# Side-chain edits in an antibody Fv against TIM14

The binder covered a surface of the mitochondrial import inner membrane translocase subunit TIM14 formed by several helices and a glycine-rich loop.

Target sequence: MMMKPSSGSGKWIQGGFQAKMDRKEAAQILGLRESSVTRNRIKEAHRRMMIANHPDRGGSPYLASKINEAKDLLDRNTSR

Starting Fv: VH: QVQLVESGGGLVKPGGSLRLSCVSSGFTSSSALMSWVRQAPGGGLEWVANILPNGAFPYYVDSVKGRFTSSRDNTKNSLFLQLNSLRAEDTGIYYCTRRISTRDNWGQGTLVTVSS VL: DVVLTQSPLSLPVILGQPASISCRSSQSLVYNGRFSLLNWFQQRPGQSPRRLIYKHSERASGVPERFSGSGSGTDFTLEISRVEAEDVGIYYCMQNLEASETFGQGTKVEIK

Here is the predicted structure of the unmutated complex.
Amino acid sequence: MMMKPSSGSGKWIQGGFQAKMDRKEAAQILGLRESSVTRNRIKEAHRRMMIANHPDRGGSPYLASKINEAKDLLDRNTSR
Amino acid sequence: QVQLVESGGGLVKPGGSLRLSCVSSGFTSSSALMSWVRQAPGGGLEWVANILPNGAFPYYVDSVKGRFTSSRDNTKNSLFLQLNSLRAEDTGIYYCTRRISTRDNWGQGTLVTVSS
Amino acid sequence: DVVLTQSPLSLPVILGQPASISCRSSQSLVYNGRFSLLNWFQQRPGQSPRRLIYKHSERASGVPERFSGSGSGTDFTLEISRVEAEDVGIYYCMQNLEASETFGQGTKVEIK
């Protein structure tokens, strides 16, 4: 499989992070529905995820960097 | 009090498949990282798969990539690990874990034995 | 992948005496020049592992003060200042600097 498989029904997702993050993946990382993303929701989700996963609190830098990347991508792509 | 209960382990021949389940209770935070960790008969531990909080977006250690698939059913507080194309080296106790910052919760483990 | 090498692999100890376990990493575990992302886990007989130490030297909640971690970069030590009977088990170092989180091979601690 050379490409990320199409999502089927339910919560089954195969594989890891994409080489280049897209808006759908960014929303999934922050636990947001793509259709309901707002700047306030991005800020709240990012804070929650970073509190739980920040390297200063013993978490993984890899996961923290993906959480930050997701926030930046959604901020650029969200009006208001 | 968080509880994690694994099931679905058993004896299987090389090339076979198993489906492991992890049912959680007492869990109220959607920020926790869920993981599968396995322990070989000699005691060695290996982080096998990680499932992101809220996203159920698993990633895997290279030795199982393409053979193992993890998923989550939000309505049943369940995490699953599908083990395909099993090899003798996959034998071990498989733990489900929940991690928030430095707080870890581990299940009791379920035994997978791959032997001819 | 980061390889963690523990020594000794088997450690007979005497109640009330100090004990120490080493962990060497194949590469630096320093995060941004500030601390190392090296953890220690304990697994008592018949139980699941539990975290003792994170960020190379910070005790996890509820861990007795007799456990301490030290080191930097690639060389780390877990110390038990006065061994108690409940300290029997297998101890693992683990790094979470890289996405592929890896464990050392374990050190079995037994009362002599």

All structures and outcomes were computed, and none was confirmed by experiment. Heavy-chain (HC) and light-chain (LC) residues are numbered sequentially along each chain. Each mutant was built from and compared with the reference, the best design up to that point.

## LC K55Q

For LC K55Q, the predicted verdict on binding was strongly unfavorable. In CDR-L2, glutamine kept lysine's hydrogen bond to the target D56 backbone but lost its packing against D56 and G58, and the pose shifted. Lysine's length and positive charge probably suited this acidic spot.

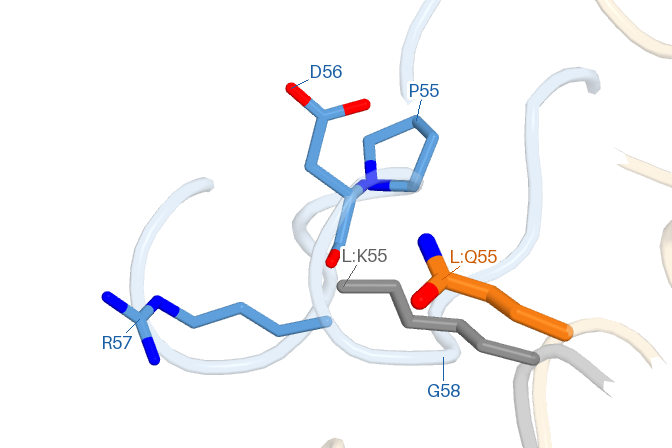
LC K55Q beside target P55 to G58, with the old side chain gray, the new one orange and target residues blue. The close-ups each come from a single predicted structure, whose polar contacts are dashed; only those that persist from model to model count as bonds in the text.

## HC Y59L and LC Y31I

With HC Y59L and LC Y31I, the modelled hold on the target loosened greatly. HC Y59 had only grazed target Y62, whereas LC Y31 had lain against target P55 and P61. Aromatic rings stack well on prolines, but the mutant had no reliable pose, and neither edit could be blamed alone.

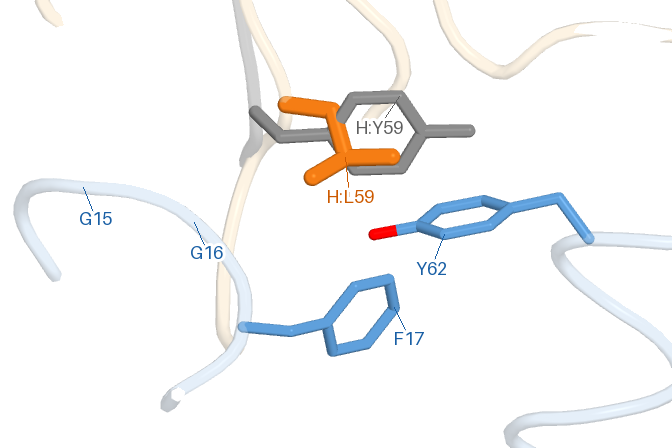
HC Y59L, overlaid on the earlier pose, near target G15, G16, F17 and Y62.

## HC S101G

HC S101G probably made no real difference to predicted affinity. This CDR-H3 position lost its hydrogen bond to the target R57 backbone but kept the main-chain bond to target A52, which needs no side chain. Serine was retained.

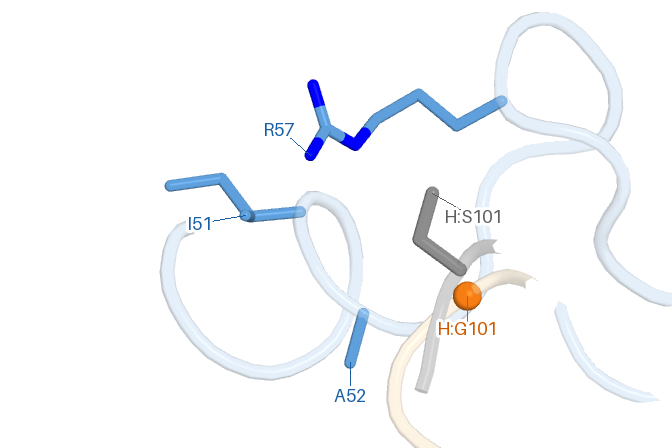
HC S101G beside target I51, A52 and R57.

## HC S101R, LC F35V and LC N96S

HC S101R, LC F35V and LC N96S left the predicted hold far looser. In the reference, HC S101 had bonded to target A52 and R57, LC F35 had covered target P55 and D56, and LC N96 had bonded to the backbone of target G58 and G59. Disturbing so many loop contacts may have been too much, although no dependable pose emerged to show how.

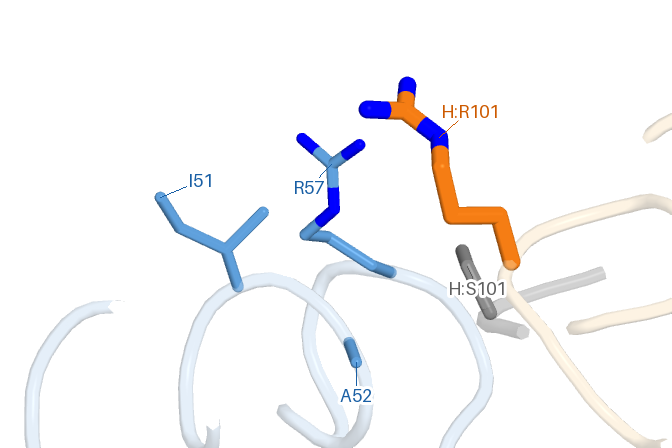
HC S101R, overlaid on the earlier pose, near target I51, A52 and R57.

## HC F57I

HC F57I pushed predicted binding downward. The CDR-H2 phenylalanine had rested against target I13, G16 and E25, while isoleucine merely brushed target G15 to F17. A broad ring apparently filled this space better than a branched chain.

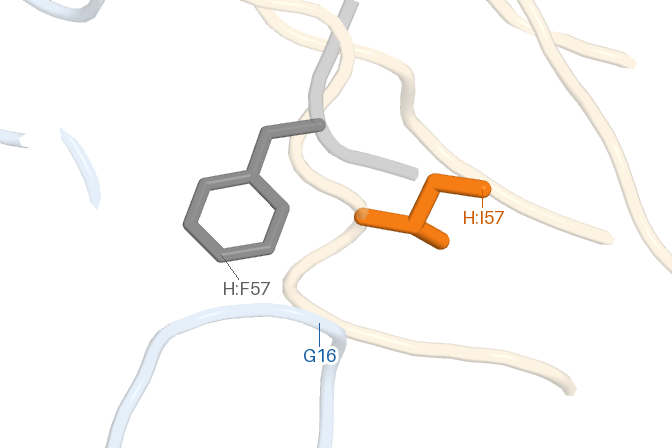
HC F57I near target G16, with the old binder overlaid on the new pose.

## LC Y54E

The computed verdict on LC Y54E was strongly unfavorable. Both side chains at this framework position only skimmed target R57 and G58, so the direct contacts explained little. The pose moved, however, and HC S101 exchanged its main-chain bond to target A52 for one to R57, suggesting an indirect effect.

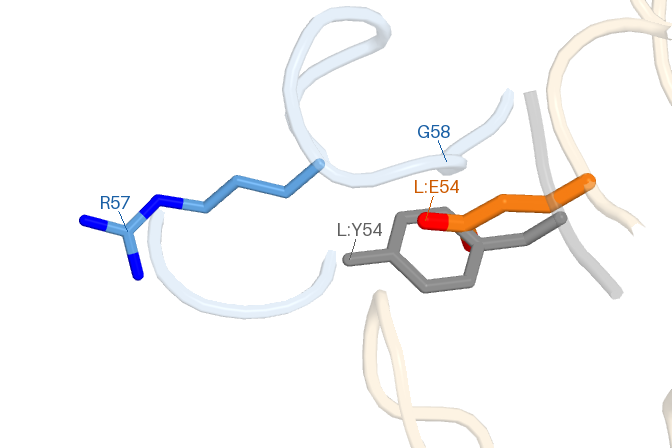
LC Y54E beside target R57 and G58.

## HC I100Y

With HC I100Y, the predicted hold tightened, and the mutant became the reference. Both residues leaned on target A52, but the pose adjusted so that HC T102 met target R57 and HC S101 bonded to that arginine's side chain instead of its backbone. The larger ring may have seated CDR-H3 better.

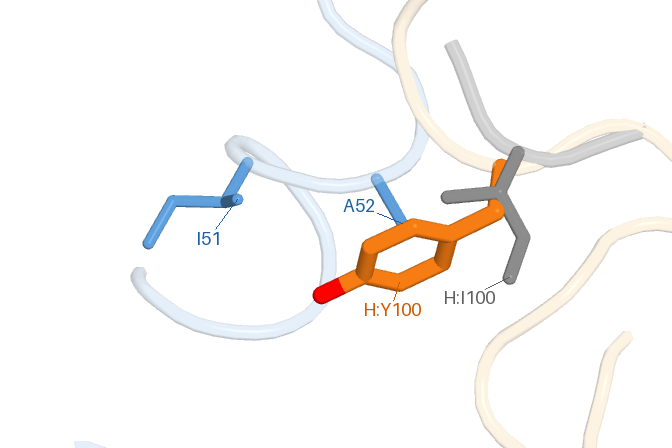
HC I100Y beside target I51 and A52.

## HC S31F

HC S31F seemed to leave predicted affinity about the same. The CDR-H1 serine had scarcely reached the target, whereas phenylalanine lay against target R48 and M49, with a backbone hydrogen bond to target N53. The added contact brought no evident benefit, and the reference stood.

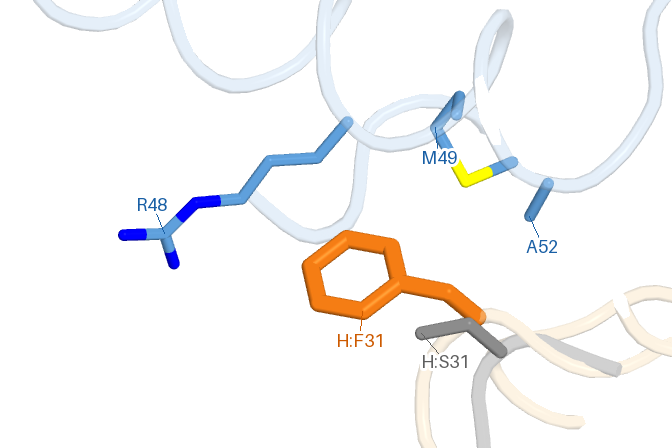
HC S31F beside target R48, M49 and A52.

## HC L33W, HC Y100I and LC L37F

HC L33W, HC Y100I and LC L37F left the modelled hold looser than in the reference. Tryptophan added target N53 to its L63 contact and phenylalanine gained target P55, but isoleucine hardly reached target A52, and the LC R34 salt bridge to target D56 broke. Undoing the favorable tyrosine edit plausibly contributed.

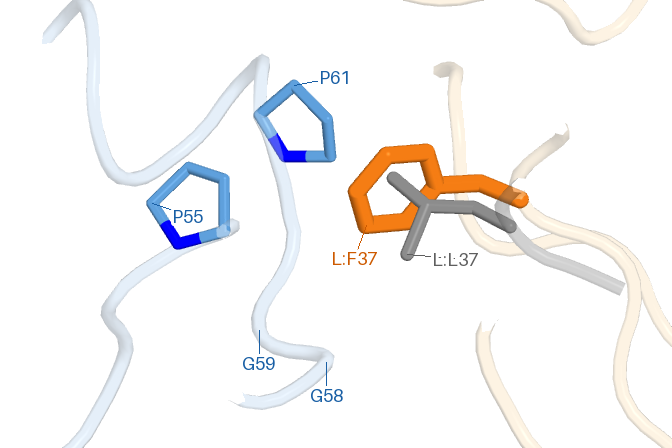
LC L37F beside target P55, G58, G59 and P61.

## LC L97M and LC E101F

LC L97M and LC E101F pushed predicted binding upward, and both were carried forward. These CDR-L3 positions had made only glancing contact; now methionine settled against target P61 and phenylalanine against target S60. Better nonpolar coverage may have helped, though the pose also shifted and the edits were not separated.

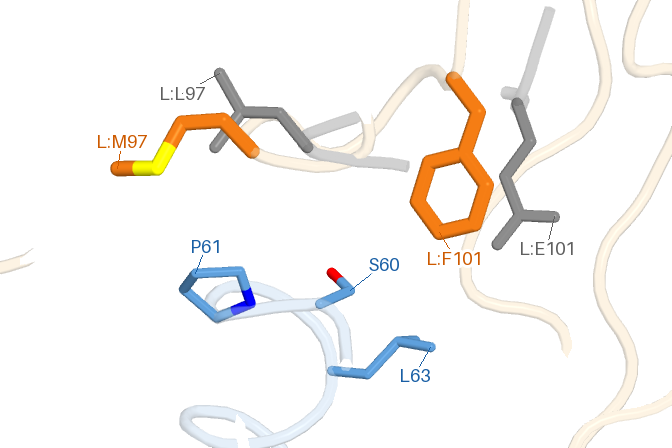
LC L97M and LC E101F beside target S60, P61 and L63.

## HC S31F, HC P53G and LC L37Y

For HC S31F, HC P53G and LC L37Y, the predicted verdict was favorable, and all three entered the reference. Phenylalanine added target R48 to its contacts. Glycine gave up proline's contact with target M49, while neighboring HC L52 reached M49 and I29. Tyrosine kept leucine's packing on target G58 and P61, extended it to P55 and hydrogen-bonded to the P55 backbone. HC S31F had been neutral earlier, which hinted that the other edits or the combination mattered.

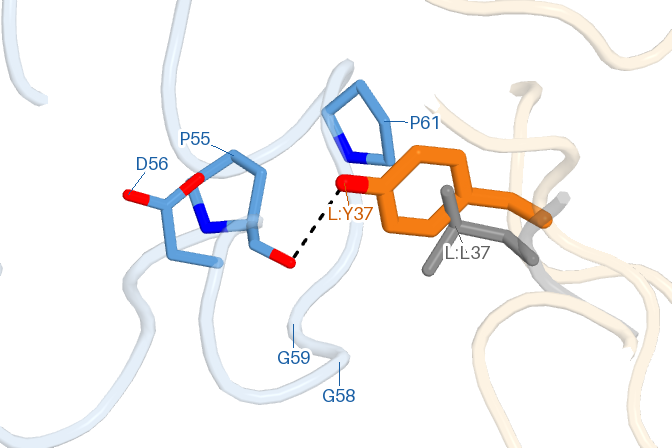
LC L37Y beside target P55, D56, G58, G59 and P61.

## HC S101G in the updated reference

With HC S101G, the computed hold was again essentially unchanged. The hydrogen bond to target R57 disappeared while the main-chain bond to target A52 persisted, so the hydroxyl appeared dispensable. Serine stayed.

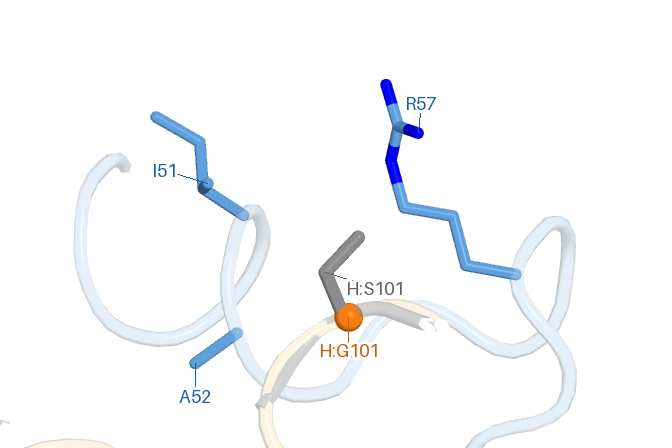
HC S101G beside target I51, A52 and R57.

## HC L52P and LC Y37E

HC L52P and LC Y37E amounted to a large loss in predicted affinity. Proline retained target L63 but lost I29 and M49. Glutamate retained only target P61, forfeiting tyrosine's hydrogen bond and bringing negative charge near target D56. Either change could have been costly.

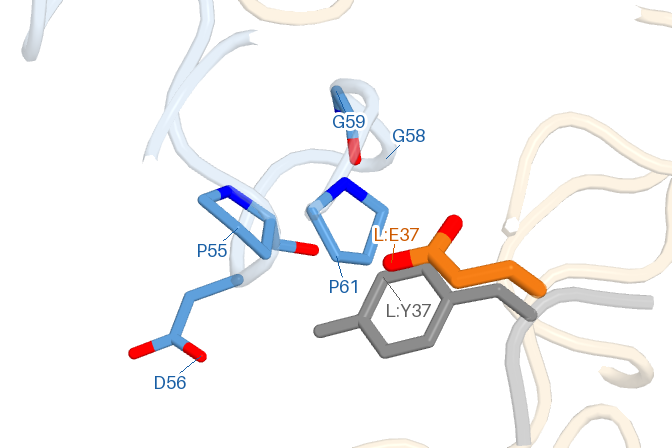
LC Y37E beside target P55, D56, G58, G59 and P61.

## HC F31Y, HC L33I and LC Y37G

HC F31Y, HC L33I and LC Y37G left the expected hold looser. The conservative HC edits preserved their contacts with target R48, M49, N53 and L63, whereas glycine made no lasting contact with the target loop. Losing the LC tyrosine was the likeliest cause, though it was not tested alone.

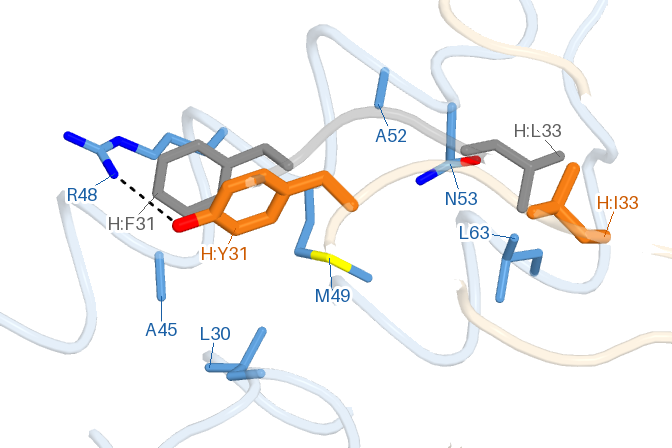
HC F31Y and HC L33I near target R48, M49, A52, N53 and L63.

## HC A32L, HC L52F and HC S101D

HC A32L, HC L52F and HC S101D pushed modelled binding downward. Leucine remained as peripheral as alanine, phenylalanine additionally reached target F17 and I67, and aspartate formed a salt bridge with target R57. Yet the pose shifted, breaking hydrogen bonds from HC F31 to target N53 and from HC N54 to target Q28 and I29. These losses may have outweighed the gains.

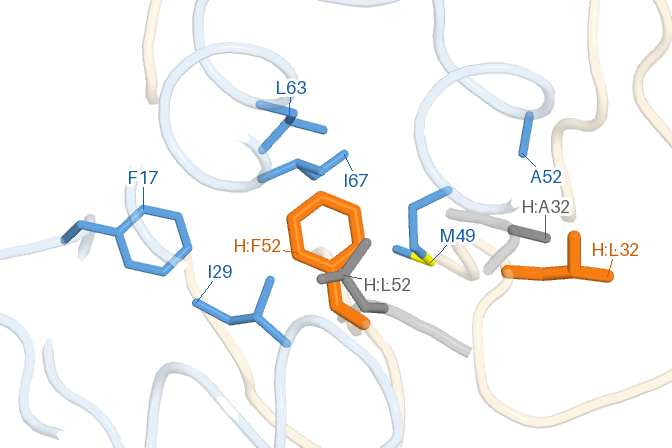
HC L52F and HC A32L near target F17, I29, M49, A52, L63 and I67, with the old binder overlaid on the new pose.

## The final design and what TIM14 favored

The best design carried HC S31F, P53G and I100Y with LC L37Y, L97M and E101F. Its interface was modelled with confidence, and its predicted binding far exceeded that of the starting Fv.

Final Fv: VH: QVQLVESGGGLVKPGGSLRLSCVSSGFTSSFALMSWVRQAPGGGLEWVANILGNGAFPYYVDSVKGRFTSSRDNTKNSLFLQLNSLRAEDTGIYYCTRRYSTRDNWGQGTLVTVSS VL: DVVLTQSPLSLPVILGQPASISCRSSQSLVYNGRFSYLNWFQQRPGQSPRRLIYKHSERASGVPERFSGSGSGTDFTLEISRVEAEDVGIYYCMQNMEASFTFGQGTKVEIK

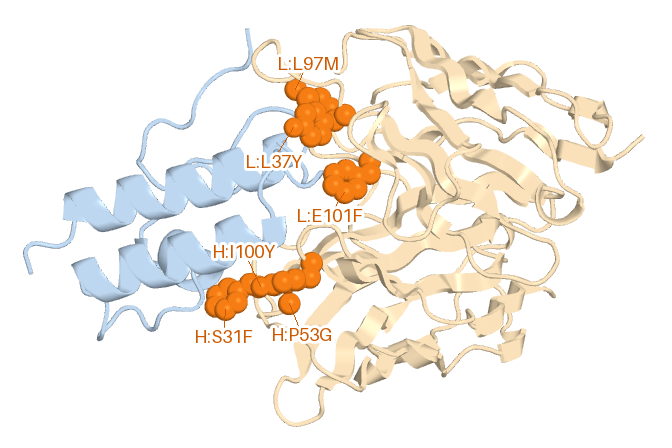
The final complex, with the target pale blue, the binder pale orange and side chains differing from the start as orange spheres.

Along the target loop from P55 to P61, the predictions favored ring packing and hydrogen bonds to the backbone. Single edits supported lysine at LC 55 and tyrosine at LC 54. Combined edits pointed to tyrosines at LC 31 and 37, methionine at LC 97 and phenylalanine at LC 101.

On the target helices, the predictions favored tyrosine at HC 100 against A52 and phenylalanine at HC 57, with weaker evidence for leucines at HC 33 and 52 around L63. HC 101 bonded through its main chain and accepted serine or glycine.

The predictions argued against glutamate at LC 54, against replacing the loop-facing tyrosines with smaller residues, and against added bulk or salt bridges that came at the expense of existing polar contacts.